Designing a nanobody against a Hydrogenobaculum peroxiredoxin

The site on this peroxiredoxin family protein from an unclassified Hydrogenobaculum mixes nonpolar side chains with polar groups, mostly along helices and loops. Covering the former frees water, while burying the latter without a partner costs energy, and a binder must balance the two.

Target sequence: MGKLAFVISTQVHEKIQLAAMMASIHATVGGEVLFFVSMNGVLAFQKGKELKDRIIPEGEFSKLMLSKNVPNFINILKQIKMLGDVKIYACSMAMDVLGWHMEDLEEGLFDDVIGLTSFFDMAEDAKIIFV

Starting nanobody: QVQLQESGGGLVQAGGSLRLSCAASGTIDRFSIMGWYRQAPGKEREFVATIRSDGTTYYADSVKGRFTISRDNAKNTVYLQMNSLKPEDTAVYYCAVLTGRYFFEVYWGQGTQVTVSS

Structure prediction before any mutation:
């Protein structure tokens, strides 16, 4: 199976949710998945906040998903790390800008804080999906 | 909710065979994925094989040609036929079912030990 690398640069609920769903499919068929979370994407993973307080809706679908208790991208990502080879990294520049460390992010989800150079090394053979 | 009952693990000599079974109870939709994962001591859980309800199969490279996954949709049961077993196949084997109306509800079994002696 090939490698997929998701670059998450957005706090937009609908976009992160779909990316997590795509990653889930790939992982369950033996694919390798990488996440590199930077820019506003890092804000969507802040520990101690309710989901509605750390995402930005693109449109009506965000509200519908929340009202129907659709499994959110945090839960999806935590599940797929158990299913397959899934690694999730936070961008070091973005963390420095925020003054954040690993303990400021969702517990049990992020594997490390890395720079863009390390990400490109890991993603050399990957299909890269910019979100 | 989905409950999983694994069986078929045990001790076997290298070169031998085992057949694992996992029966799922509860509601499973027609787009479900059933599969097997394994975890050896001191290692992360790894993918072994999955099968879709339409019979499409996926295998890890390390087991391809030796292991065969199959499922009985009427019984909601997935099987793993393991042939030509090697000591490196020694692990706890976990059944997994991905189902649900919002795609990725994942249910895990408690695991069954497979030990391959040299």
């Amino acid at each position: 199976m090939g490698k997929l690398a998701f670059v998450i640069s957005t706090q937009v609920h609908e976009k992160i949710q779909l990316a997590a769903m795509m990653a889930s499919i790939h992982a369950t068929v033996g694919g390798e998945v990488l996440f590199f979370v930077s820019m506003n994407g890092v804000l969507a993973f802040q520990k101690g906040k309710e989901l509605k307080d750390r995402i930005i809706p693109e449109g009506e679908f965000s509200k519908l998903m929340l009202s129907k208790n659709v499994p959110n991208f945090i839960n999806i990502l935590k599940q797929i790390k158990m299913l397959g080879d899934v690694k999730i990294y936070a961008c070091s520049m973005a963390m420095d800008v925020l003054g954040w460390h690993m303990e400021d992010l969702e517990e049990g989800l992020f594997d490390d804080v890395i720079g863009l150079t390390s990400f490109f090394d890991m993603a050399e053979d990957a299909k890269i999906i910019f979100v | 909710q989905v409950q999983l009952q694994e069986s078929g693990g045990g001790l076997v000599q290298a070169g031998g065979s085992l057949r694992l079974s996992c029966a799922a109870s509860g509601t499973i939709d027609r787009f479900s994925i059933m599969g097997w994962y394994r975890q050896a001591p001191g290692k992360e859980r790894e993918f072994v094989a999955t099968i879709r309800s339409d019979g499409t199969t996926y295998y890890a490279d390390s087991v391809k040609g030796r292991f065969t996954i199959s499922r009985d949709n009427a019984k909601n049961t997935v099987y793993l036929q393991m042939n030509s077993l090697k000591p490196e196949d020694t692990a706890v084997y976990y059944c997994a079912v991905l189902t649900g109306r919002y795609f990725f509800e994942v249910y895990w079994g408690q695991g069954t030990q497979v030990t391959v002696s040299s």

All structures and outcomes here are model predictions, with no experimental test behind them. Residues are numbered sequentially along each chain, not by an antibody scheme. Each variant is made from the baseline, the best design so far, and compared with it.

1. Compare the Thr50→Leu variant, altered in CDR2, with the baseline: which is predicted to bind more tightly? Result: The baseline. The binder's Thr50 hydrogen-bonds to the backbone of target Thr28, whereas the variant has no reliable modelled pose. Leucine removes the hydroxyl and adds bulk, and this variant alone cannot say which matters.

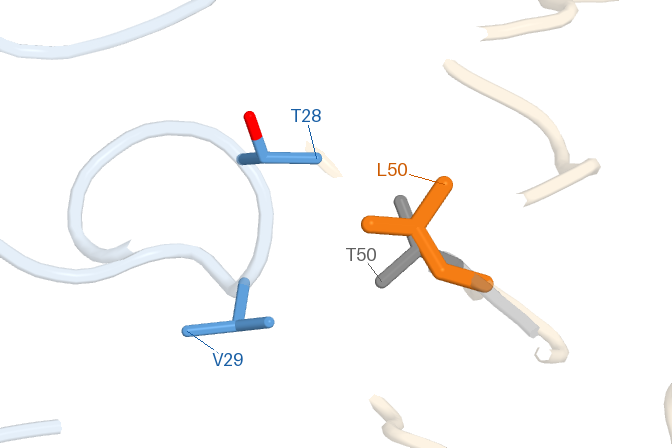
Thr50→Leu near target Thr28 and Val29, with the old side chain gray, the new one orange and target residues blue. Dashes in these pictures mark polar contacts in a single prediction; the description keeps to bonds found in a majority of the models.

2. Would Thr50→Val change the predicted binding? Result: No, essentially not, and the baseline stays. Valine trades the hydrogen bond for nonpolar contact with target Val29. Elsewhere, binder Phe103 gains target Pro71, while binder Tyr102, Phe104 and Trp108 lose target Val70, Met21 and Met82, respectively. Valine has nearly threonine's shape, so the hydroxyl seems dispensable and leucine's problem is probably fit.

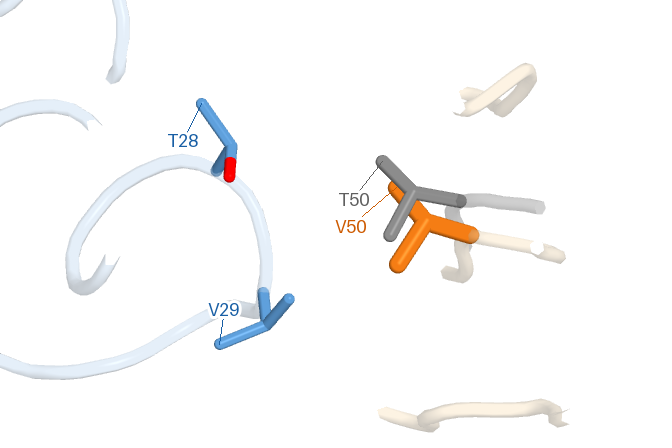
Thr50→Val near target Thr28 and Val29.

3. Does Leu98→Asp, in CDR3, compromise predicted binding? Result: Yes, it does. The binder's Leu98 rests against target Thr28, and with aspartate the complex cannot be modelled with confidence. A carboxylate is costly to strip of water and probably finds no compensating partner here.

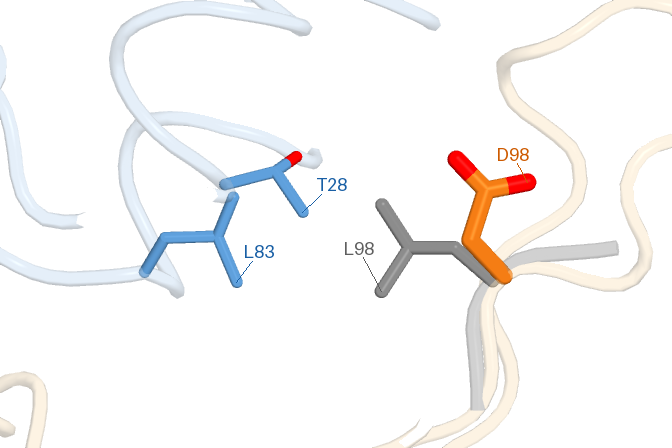
Leu98→Asp near target Thr28 and Leu83.

4. Which is predicted to bind more tightly, the CDR3 variant Tyr102→Arg or the baseline? Result: The baseline. The binder's tyrosine lies against Val70 and Pro71 in a target loop, while the arginine variant finds no convincing pose. A flexible, charged chain is probably a poor substitute for a flat ring on this nonpolar patch.

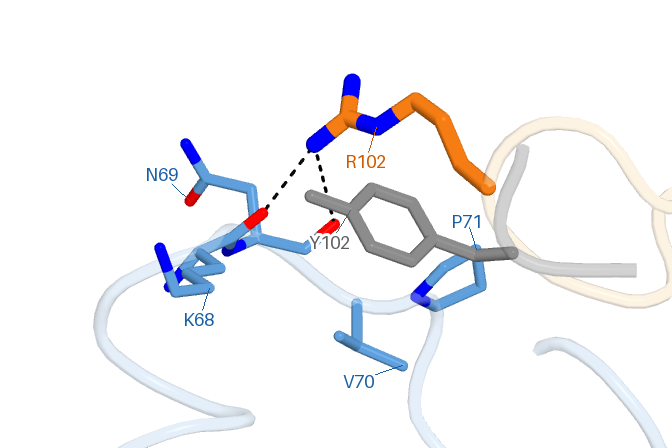
Tyr102→Arg near target Lys68, Asn69, Val70 and Pro71.

5. Would Tyr102→Trp together with its CDR3 neighbour Phe103→Leu alter predicted binding? Result: No, they look equivalent to the baseline, which is retained. Tryptophan keeps the contact with target Val70 but not Pro71, and neither phenylalanine nor leucine at binder position 103 touches the target consistently. Another aromatic ring seems acceptable at 102, although the two substitutions could mask each other's effects.

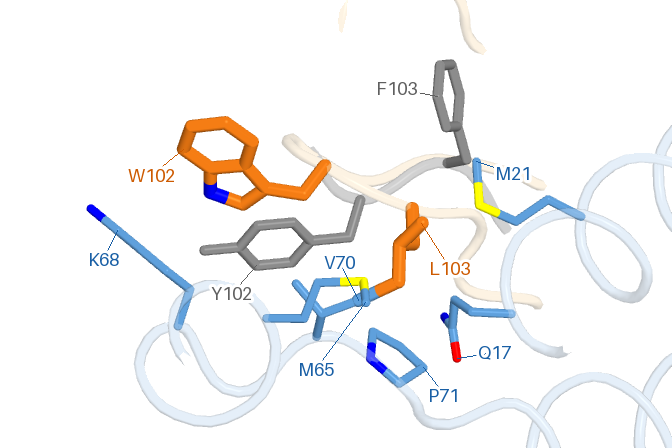
Tyr102→Trp and Phe103→Leu, with target residues including Lys68, Val70 and Pro71.

6. Does combining Tyr58→Asp in CDR2 with Tyr102→Asp compromise predicted binding? Result: Yes, and the modelled pose becomes uncertain. In the baseline, binder Tyr58 covers target Val29, and binder Tyr102 covers target Val70 and Pro71. Short, charged side chains probably suit these surfaces poorly, but the loss cannot be assigned to either substitution alone.

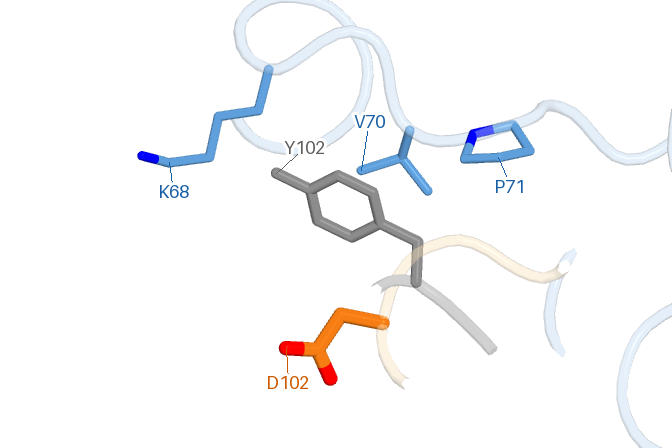
Tyr102→Asp near target Lys68, Val70 and Pro71, with the variant laid onto the earlier design's pose.

7. Compare Tyr58→Gln with the baseline: which is expected to hold the target more tightly? Result: The baseline. Glutamine replaces the ring that meets target Val29, and no dependable pose emerges. Since glutamine is neutral, this position appears to need more than the absence of charge.

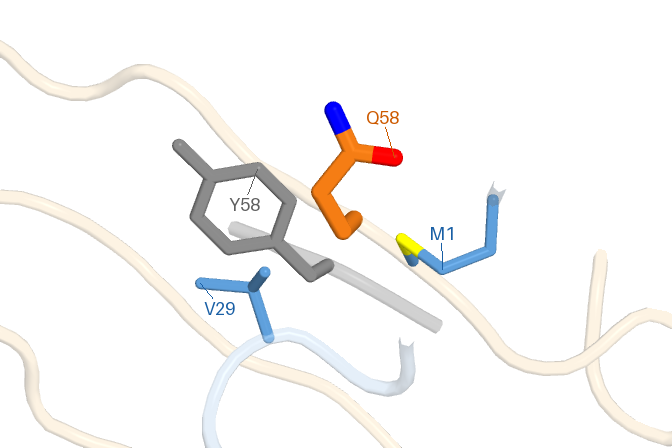
Tyr58→Gln near target Met1 and Val29.

8. Would Tyr58→Ser make any difference to predicted binding? Result: Yes, it weakens it, and the binder's placement is unresolved. Serine has a hydroxyl, as tyrosine does, but offers almost no nonpolar surface to target Val29. A hydroxyl without the ring is apparently not enough.

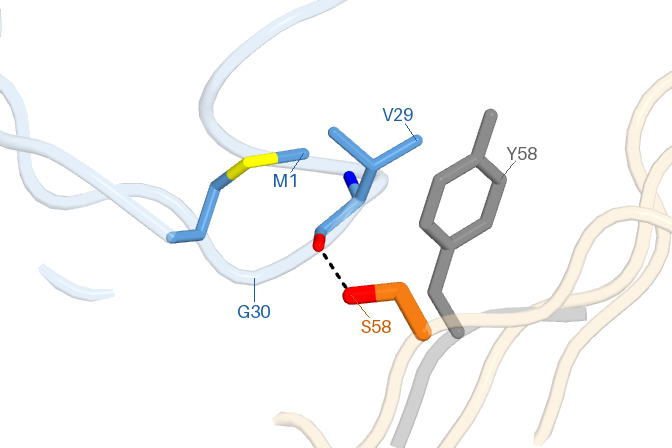
Tyr58→Ser near target Met1, Val29 and Gly30.

9. Does Tyr58→Leu compromise predicted binding? Result: Yes, again without a trustworthy pose. Leucine is nonpolar and might in principle suit target Val29, yet it does not replace tyrosine. Taken together, the variants at binder position 58 suggest that the ring's reach and flat shape matter, beyond hydrophobicity alone.

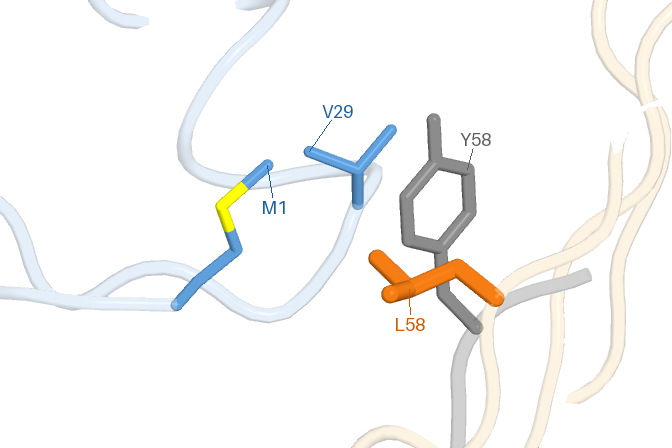
Tyr58→Leu near target Met1 and Val29.

10. Between Tyr102→Ser and the baseline, which is the tighter predicted binder? Result: The baseline. Serine is probably too small to cover target Val70 and Pro71 as tyrosine does, and the variant has no well-defined pose. Among the residues tried at binder position 102, only aromatic ones preserve predicted binding.

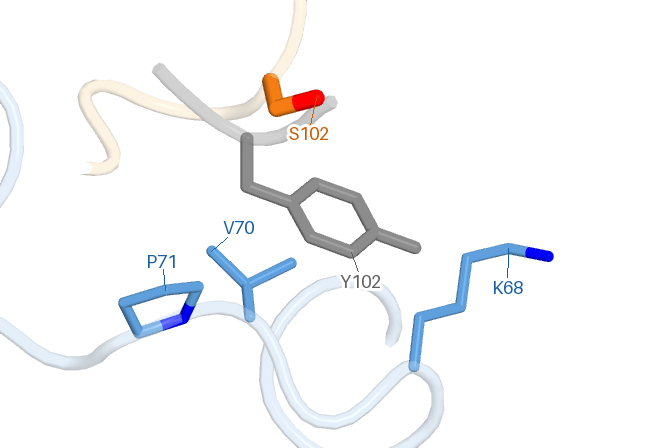
Tyr102→Ser near target Lys68, Val70 and Pro71.

11. Would Val106→Pro, in CDR3, leave predicted binding any different? Result: Yes, weaker. The binder's valine nestles against Gln79 and Leu83 on a target helix, while the proline variant cannot be placed reliably. Proline restricts the backbone and lacks an amide hydrogen, either of which could disturb how this stretch meets the helix.

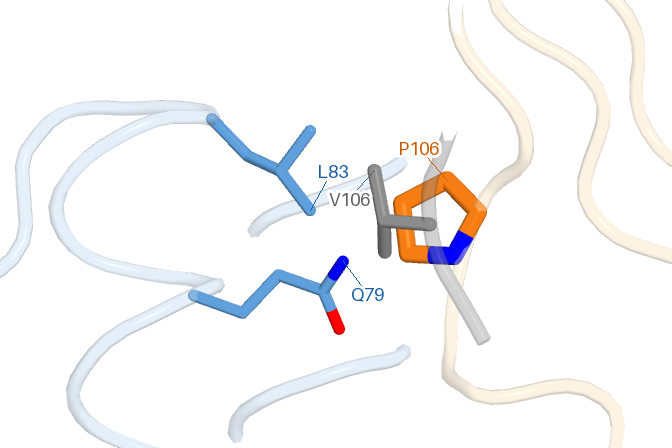
Val106→Pro near target Gln79 and Leu83.

12. Does Thr50→Asp compromise predicted binding? Result: Yes, and no credible pose remains. Unlike threonine, charged aspartate cannot donate a hydrogen bond to the backbone of target Thr28, and unlike valine, it offers target Val29 little nonpolar surface. Binder position 50 seems to favor a small, uncharged, β-branched residue.

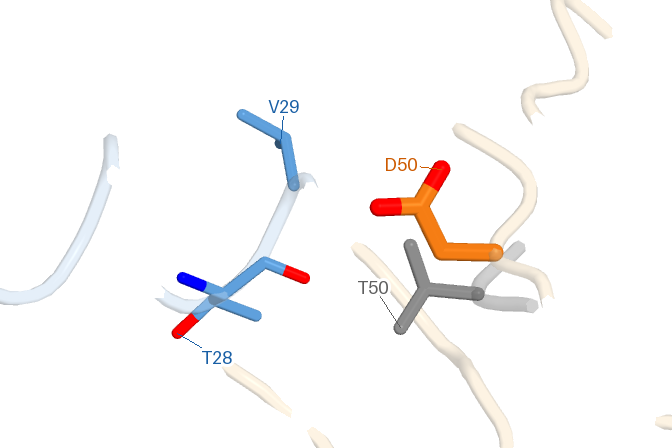
Thr50→Asp near target Thr28 and Val29.

13. Compare Val106→Leu with the baseline: which is predicted to bind more tightly? Result: The variant, which becomes the baseline. Leucine keeps valine's contacts with target Gln79 and Leu83 and adds a backbone hydrogen bond to Gln79. Elsewhere, binder Ile33 gains target Thr28, while binder Tyr102 loses target Pro71. The longer side chain may seat this stretch better against the helix, and it leaves the backbone free to bond in ways proline would not.

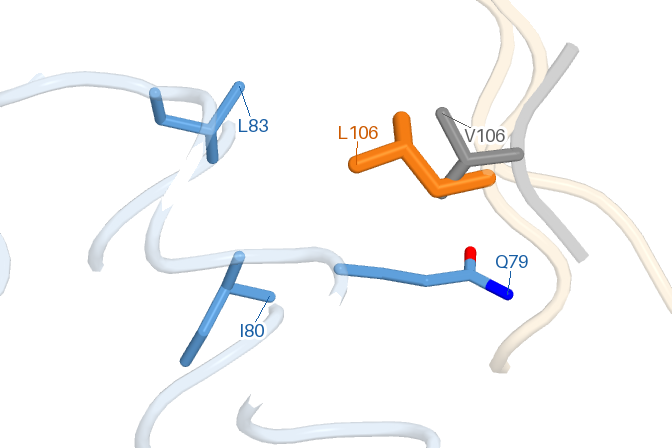
Val106→Leu near target Gln79, Ile80 and Leu83.

14. Would Arg52→Leu in CDR2 together with Glu105→Leu in CDR3 change predicted binding? Result: Yes, it becomes much stronger, and both substitutions join the baseline. Binder Arg52 has no lasting target contact, and its replacement just grazes target Val29. Binder Glu105 only brushes target Pro71 and Gln79, whereas Leu105 settles against Pro71. Exchanging poorly engaged charges for nonpolar surface plausibly makes burial cheaper, but neither substitution is tested alone, so the credit belongs to the pair.

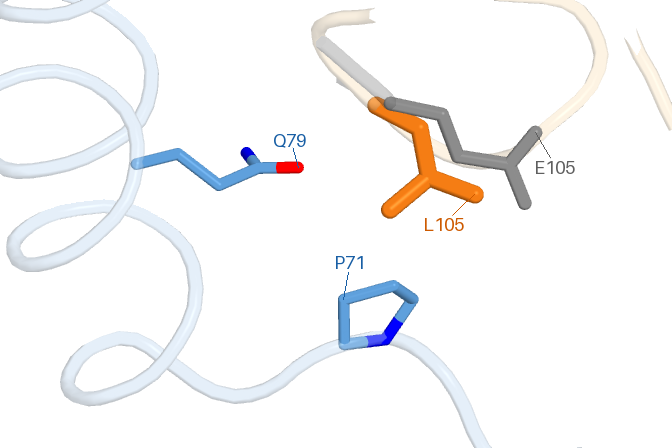
Glu105→Leu near target Pro71 and Gln79.

15. Does Ile33→Thr, in CDR1, compromise predicted binding? Result: Yes, so isoleucine stays. The binder's Ile33 leans on target Thr28, while threonine makes no persistent contact. Binder Thr50 gains contact with target Val29, but this does not offset the change. The smaller, more polar side chain probably leaves the helix less well covered.

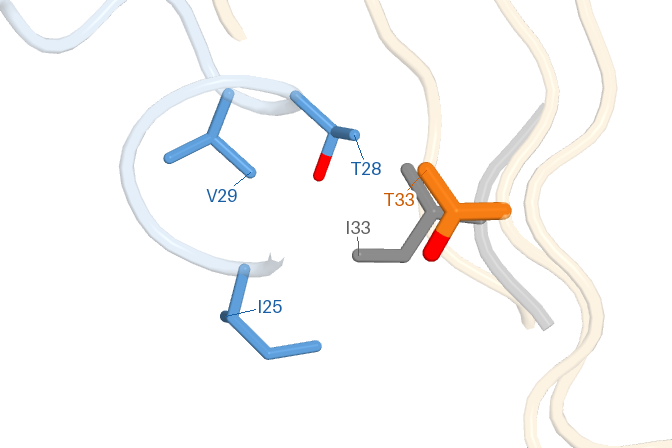
Ile33→Thr near target Ile25, Thr28 and Val29.

16. Compare Phe103→Gly with the baseline: which is predicted to bind more tightly? Result: The variant, and it is carried forward. In this baseline, binder Phe103 lies against target Val70 and Pro71, whereas glycine makes only glancing contact with Pro71. Meanwhile, binder Tyr102 gains target Lys68 and Val70. Removing the ring, or freeing the backbone, may let the tyrosine settle onto the target loop. Leucine at 103, tried earlier alongside Trp102, would offer less of either freedom.

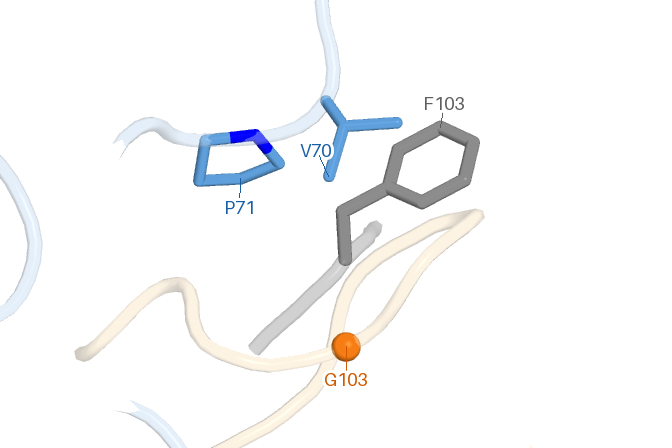
Phe103→Gly near target Val70 and Pro71.

The best design carries Arg52→Leu, Phe103→Gly, Glu105→Leu and Val106→Leu. It is predicted to bind far better than the starting nanobody, with a confidently modelled interface.

Final sequence: QVQLQESGGGLVQAGGSLRLSCAASGTIDRFSIMGWYRQAPGKEREFVATILSDGTTYYADSVKGRFTISRDNAKNTVYLQMNSLKPEDTAVYYCAVLTGRYGFLLYWGQGTQVTVSS

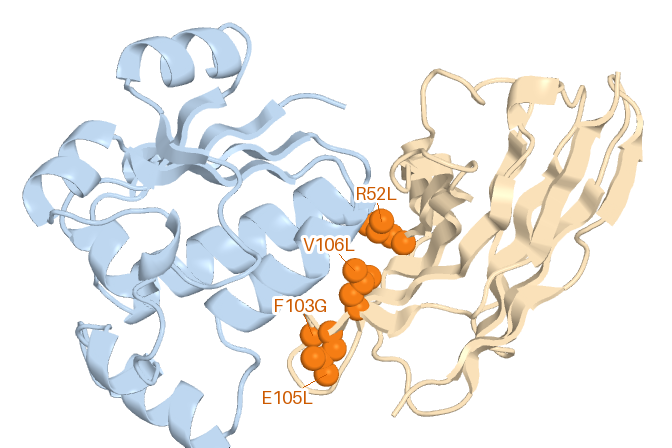
The whole final complex, with the target pale blue, the binder pale orange and side chains that differ from the start as orange spheres.

The predictions favor a largely nonpolar binder surface, anchored by hydrogen bonds involving backbone groups. Around target Thr28 and Val29, they favor aliphatic Ile33 and Leu98, a small β-branched residue at 50, and the ring of Tyr58, which also reaches target Met1. At target Lys68, Val70 and Pro71, they favor an aromatic residue at binder position 102 with glycine beside it. Leu105 also meets target Pro71, though its benefit is seen only together with Leu52. At target Gln79 and Leu83, leucine is the preferred residue of those tried at 106.

Several binder residues that are never varied also carry the modelled interface. Phe104 contacts target Met21, Ile25 and Ile76 and makes a backbone hydrogen bond to Gln79. In the framework, Tyr37 hydrogen-bonds to the backbone of target Ala27 and Thr28 and touches Leu83, Phe47 covers target Val29 and Gly30, and Trp108 meets target Met82 and Leu83.

The predictions argue against aspartate at binder positions 50 and 98, leucine at 50, threonine at 33, proline at 106, and giving up the aromatic ring at 58 or 102.